Interviewer: The target is a RidA family protein from Alphaproteobacteria: MMSWKFALIGAALLCATALPAAAQRVVPPGQTIFFFSGTTADPLNPAIPAGSPGRMGDTVQQTDSALNKLQGMLAAKGLGFGDVVKATVFLVADPAKGGQMDFAGLNGEWAKRFGTTDQPNRPSRSAFQITQLPLPGALVEVELIAAKQMP

The starting minibinder is: SKSPEEIARELLDAFKKKFPDLKPRSAIQFIFNGEVYVLVTLEDGTRYILSPDEPPLVFGPNEDFSLPSKGEFIGRDLPLSN

Designer: All structures and outcomes here come from computational prediction, so real binding may differ.

Interviewer: What happens when the binder's Leu67 goes to Phe and Glu72 to Pro?

Designer: The pair is predicted to be strongly beneficial and becomes the running best. On the binder's fifth strand, Phe67 keeps the backbone hydrogen bond to target Ile33 and the contact with target Phe35, though it loses target Trp4. In the following loop, Pro72 meets target Pro29 instead of Val26. Aromatic packing or a stiffer loop could explain the gain.

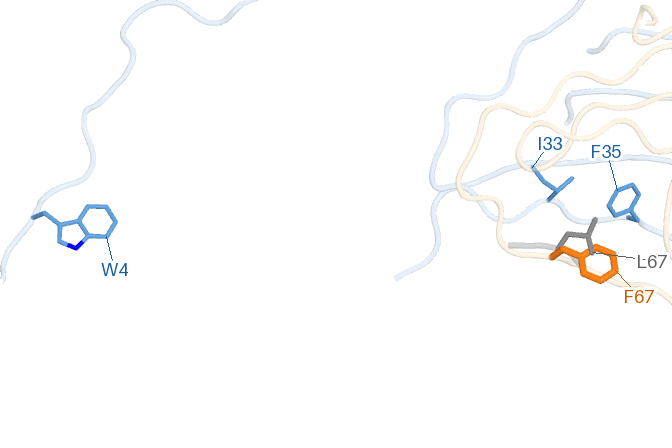
Leu67 to Phe near target Trp4, Ile33 and Phe35, with the old side chain gray, the new orange and target residues blue. Only one of the repeated predictions is pictured each time, with dashes for its possible hydrogen bonds; the text follows the consensus of the predictions, so the two can differ.

Interviewer: And Pro61 to Leu, Phe65 to Leu and Ile74 to Phe?

Designer: That scores far below the running best, and the binder cannot be placed reliably. Phe65 normally pairs its backbone with target Phe35 and rests against it, while Ile74 touches target Val26. Disturbing either might matter.

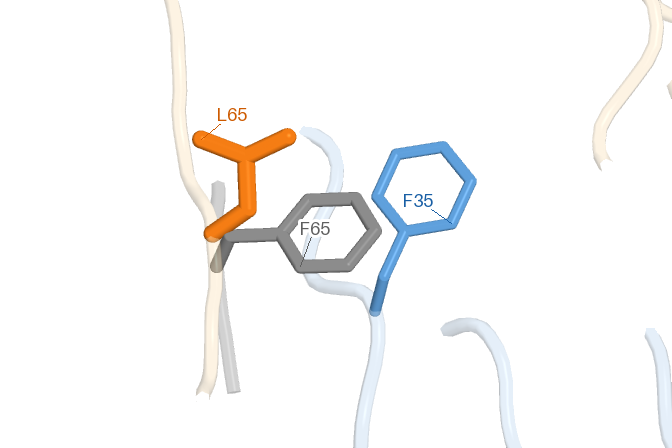
Phe65 to Leu beside target Phe35, with the variant overlaid on the earlier pose.

Interviewer: What about Leu39 to Gln, Arg47 to Glu and Phe73 to Ile?

Designer: These are predicted to be strongly deleterious, again leaving the placement uncertain. Leu39 and Phe73 ordinarily cover a hydrophobic patch around target Phe35, and Arg47 hydrogen-bonds to the backbone of target Phe36. The new residues offer less nonpolar surface and remove that donor.

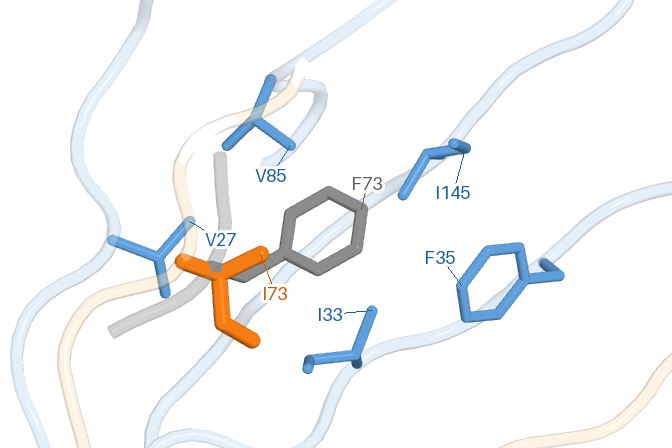
Phe73 to Ile among target Val27, Ile33, Phe35 and Ile145.

Interviewer: How do Thr41 to Ser, Pro68 to Lys and Gly71 to Glu fare?

Designer: They rank higher, and all are carried forward. On the second strand, Ser41 restores a hydrogen bond to target Glu143 that was lost in the first round. Lys68 reaches target Gly30 and Glu71 reaches target Leu13, where the old residues made little contact. Removing a proline may also suit the pairing strand.

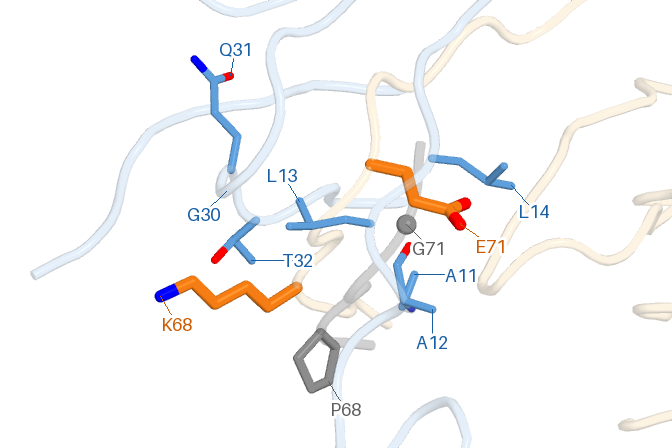
Pro68 to Lys and Gly71 to Glu near target Leu13, Gly30 and Gln31.

Interviewer: What of Ile28 to Gln with Pro61 to Gly?

Designer: The variant is far inferior by the score. Ile28, on the first strand, lies against target Lys86, which Gln only grazes. Position 61 hardly engages the target either way. Lost nonpolar contact or a floppier loop could be responsible.

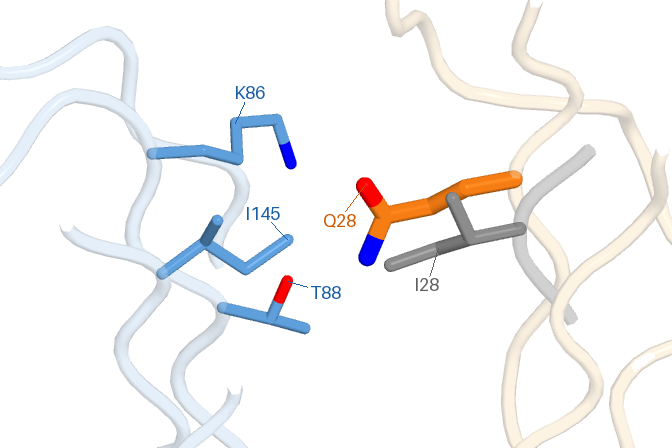
Ile28 to Gln near target Lys86, Thr88 and Ile145.

Interviewer: Suppose Asp64 goes to Met and Phe67 to His?

Designer: The design ranks much lower. Met64 gains nonpolar contacts but gives up the hydrogen bonds to target Ser37. The more polar His67 keeps its backbone bond yet loses packing against target Phe6, Ile33 and Phe35, and the binder shifts.

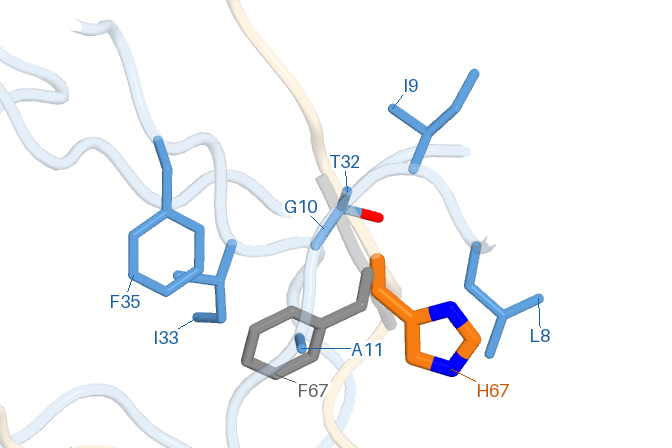
Phe67 to His near target Ile33 and Phe35.

Interviewer: And Asp44 to Arg, Phe67 to Val and Lys70 to Gly?

Designer: They score below the running best. Arg44 gains contact with target Pro134, but Gly70 loses target Gly10 and Ala11. Val67 still touches target Ile33 and is perhaps too short to reach Phe35.

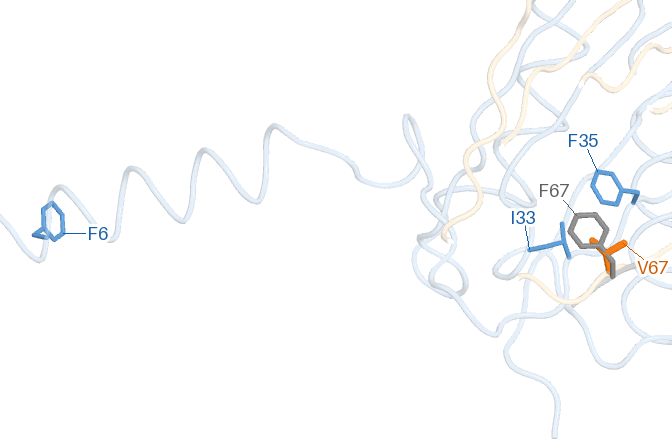
Phe67 to Val near target Phe6, Ile33 and Phe35.

Interviewer: What comes of Phe32 to Met, Ser69 to Asn and Glu71 to Gln?

Designer: The set is predicted to be neutral and is not kept. Asn69 preserves the backbone bonds to target Gly30 and Gln31. Met32 and Gln71 let go of target Lys5, Phe6 and Leu13, suggesting that this N-terminal stretch contributes little.

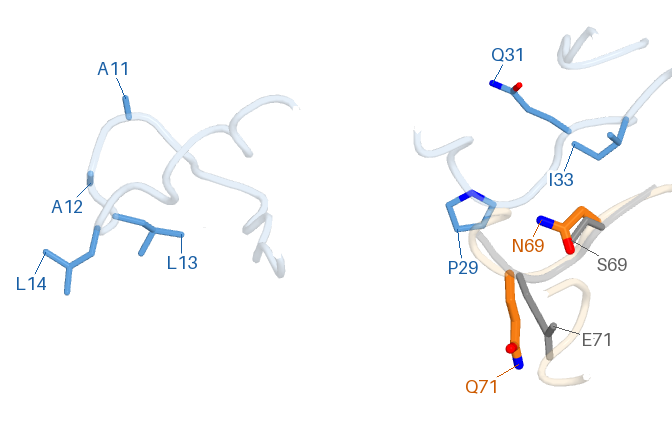
Ser69 to Asn and Glu71 to Gln near target Leu13, Pro29, Gln31 and Ile33.

Interviewer: How about Phe67 to Leu, Ser69 to Ala and Glu71 to Gly?

Designer: They score level with the running best, which stands. Leu67 retains target Phe35, Ala69 picks up target Ile33, and Gly71 drops target Leu13. A ring at 67 thus seems dispensable, at least in this combination.

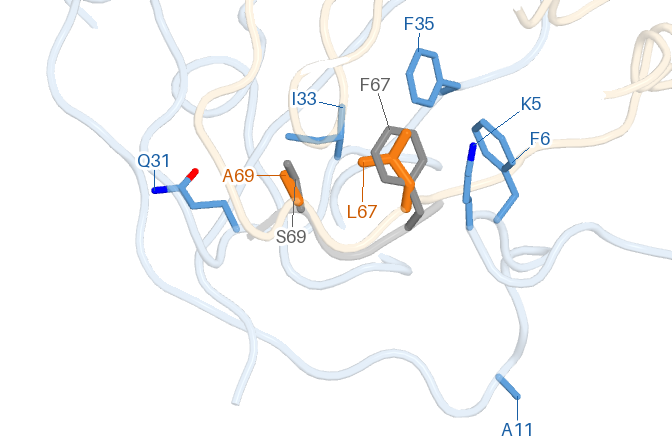
Phe67 to Leu and Ser69 to Ala near target Gln31, Ile33 and Phe35.

Interviewer: And Ser41 to Leu with Phe73 to Leu?

Designer: That is predicted to be highly deleterious. Leu41 touches target Phe90 but cannot hydrogen-bond to Glu143. Leu73 loses target Val27, backbone bond included, as well as Phe35. The binder moves, and its Arg25 also parts from target Glu143.

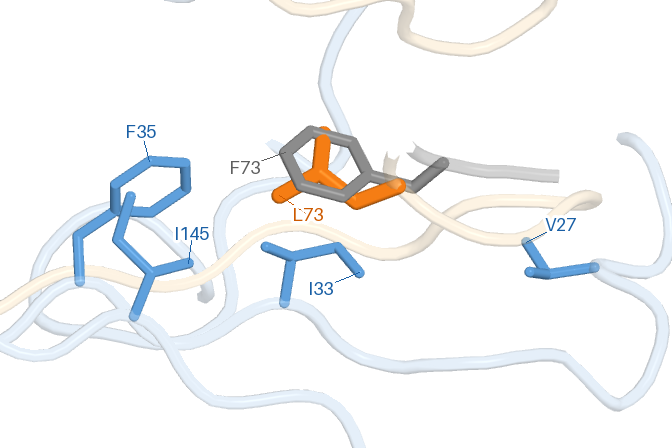
Phe73 to Leu among target Val27, Ile33, Phe35 and Ile145.

Interviewer: What do Tyr37 to Trp, Asp64 to Glu and Phe73 to Val do?

Designer: The ranking hardly moves, and they are set aside. Glu64 loses the bonds to target Ser37, and neither Trp37 nor Val73 holds a lasting contact. However, the binder repositions and its Phe30 meets target Phe35 and Ile145, possibly standing in for Phe73.

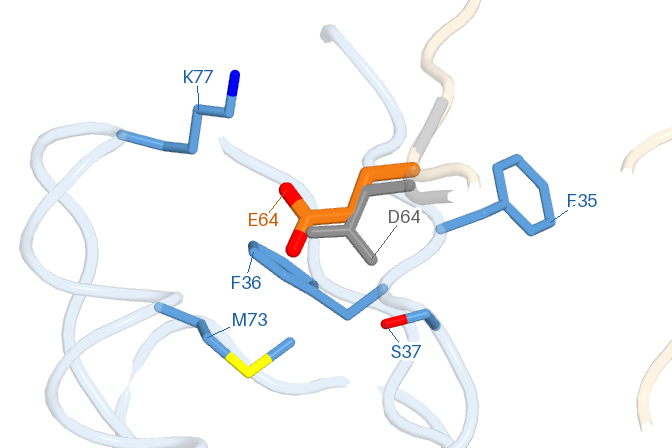
Asp64 to Glu near target Phe36, Ser37 and Lys77.

Interviewer: What about Glu63 to Ile and Ser69 to Asp?

Designer: Together they rank far lower. Position 63 stays peripheral and Asp69 keeps its backbone bonds, although the pose changes. The contacts explain little, but a charge beside hydrophobic target Ile33 may be costly.

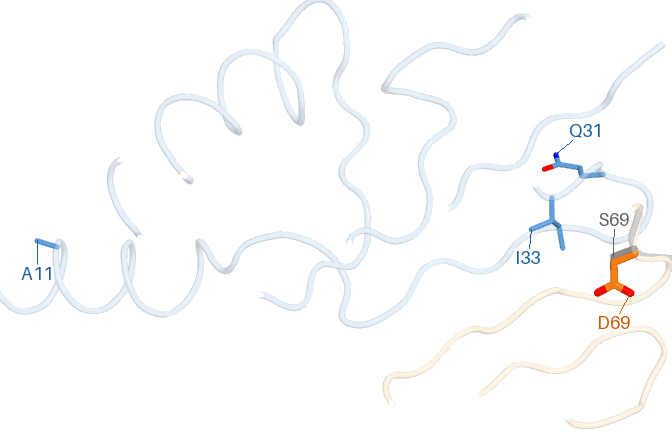
Ser69 to Asp near target Ala11, Gln31 and Ile33.

Interviewer: And Asn33 to Phe, Phe65 to His and Glu71 to Asp?

Designer: The result is far inferior by the score. The binder's Phe33 finds no stable partner, and Asp71 loses target Leu13. His65 still bonds to the backbone of target Phe35 but no longer packs against it, a plausible cause.

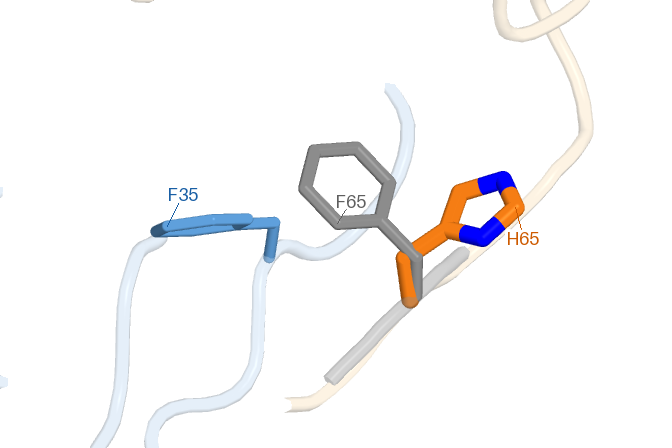
Phe65 to His beside target Phe35.

Interviewer: How do Glu35 to Lys, Ser69 to Ala and Gly75 to Pro compare?

Designer: They are superior by the score and become the running best. Ala69 adds nonpolar contact with target Ile33 while keeping the strand paired. Pro75 settles against target Lys86 and may steady its loop. Lys35 forfeits a salt bridge to target Lys5, again suggesting that region is expendable.

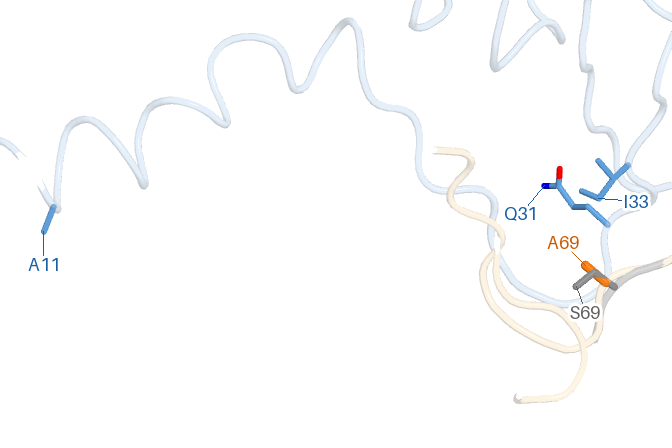
Ser69 to Ala near target Ala11, Gln31 and Ile33.

Interviewer: What follows from Phe67 to Tyr, Phe73 to Leu and Ile74 to Leu?

Designer: The design scores well below the running best. Tyr67 loses side-chain contact with target Ile33, Leu73 retains only that residue, and Leu74 releases target Gln24 and Val26. Thinner hydrophobic coverage is the likely reason.

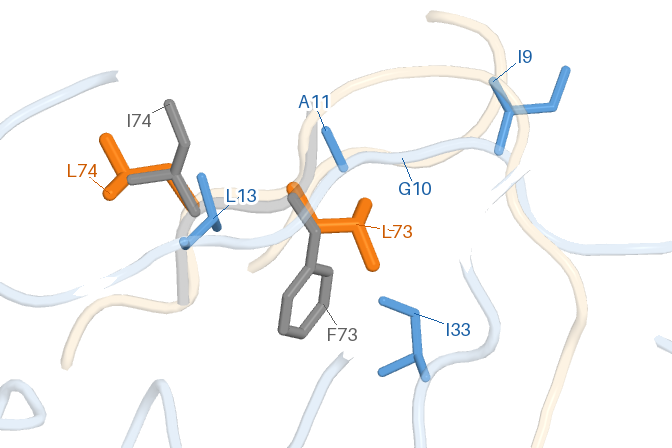
Phe73 to Leu and Ile74 to Leu with target Leu13 and Ile33, the old binder overlaid on the new pose.

Interviewer: And Arg47 to Ile, Ala69 to Val and Glu71 to Leu?

Designer: These are predicted to be deleterious. On the third strand, Ile47 trades the hydrogen bond to target Phe36 for contact with Phe35. Val69 and Leu71 add nothing new. The binder shifts, pulling Phe67 and Phe73 off target Phe35, perhaps through crowding.

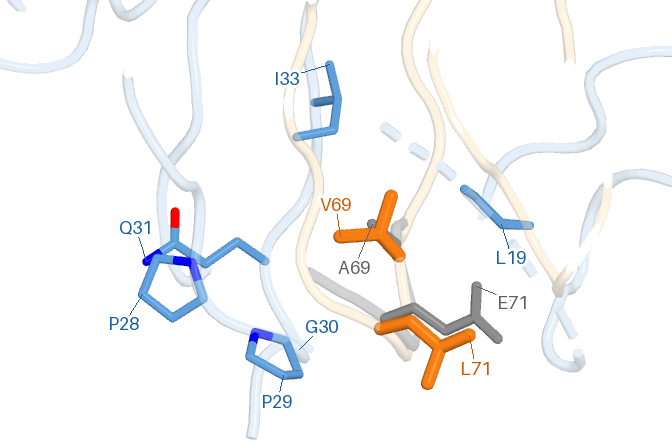
Ala69 to Val and Glu71 to Leu near target Pro29, Gln31 and Ile33, the old binder overlaid on the new pose.

Interviewer: What about Phe65 to Tyr, Pro75 to Ile and Asp77 to Gln?

Designer: They are predicted to be neutral, so the running best stays. Tyr65 preserves both interactions with target Phe35, and Ile75 adds a backbone bond to target Arg25. Gln77 replaces the salt bridge to target Lys86 with a hydrogen bond. Lost packing at the binder's Phe67 and Phe73 may offset any gains.

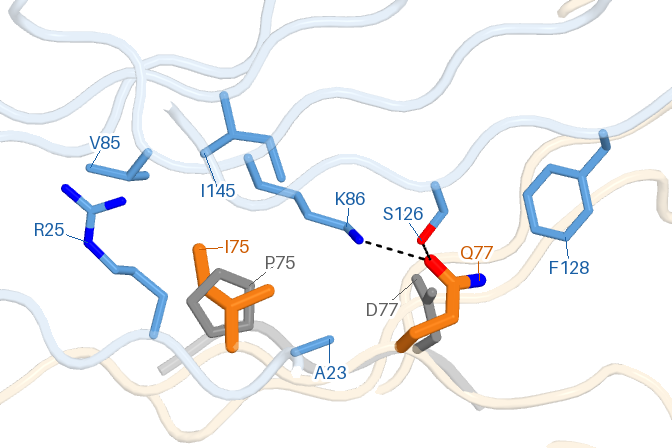
Pro75 to Ile and Asp77 to Gln near target Arg25, Lys86, Ser126 and Phe128.

Interviewer: Which design is best overall?

Designer: The one combining Glu35 to Lys, Thr41 to Ser, Leu67 to Phe, Pro68 to Lys, Ser69 to Ala, Gly71 to Glu, Glu72 to Pro and Gly75 to Pro. It ranks far above the start, with a confidently predicted interface: SKSPEEIARELLDAFKKKFPDLKPRSAIQFIFNGKVYVLVSLEDGTRYILSPDEPPLVFGPNEDFSFKAKEPFIPRDLPLSN

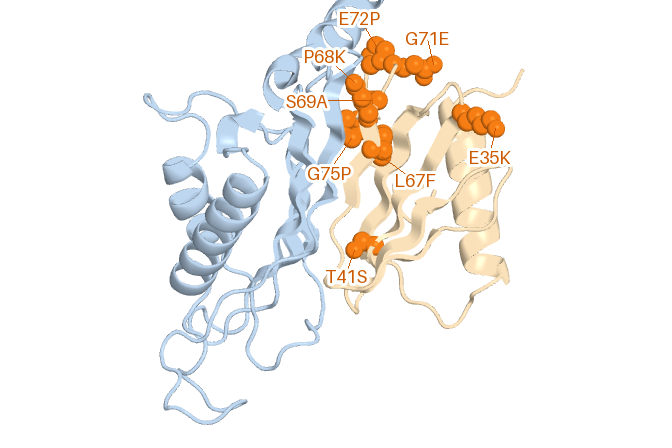
The whole final complex, target pale blue and binder pale orange, with side chains that differ from the start as orange spheres.

Interviewer: What does this target want from a binder?

Designer: The predictions favor a strand, binder residues 65 to 69, paired with the target's backbone from Gly30 to Phe35. Hydrophobic side chains should cover target Val27, Ile33, Phe35 and Ile145: Phe or Tyr at binder position 65, Phe or Leu at 67, a small uncharged residue at 69, and preferably Phe at 73. Prolines at 72 and 75 appear to suit the adjoining loop, and Ile28 fits against target Lys86.

Around that core, they favor polar partners: binder Arg25 and Ser41 for target Glu143, Arg47 for the target's Phe36 backbone, Asp64 for target Ser37, and Asp77 or Gln77 for target Lys86. Contacts with the target's N-terminus seem optional. Since changes always come in groups, individual effects remain inferences, but the predictions argue against His at 65 or 67, Asp at 69, Leu or Ile at 73, and trading those polar contacts for hydrophobic bulk.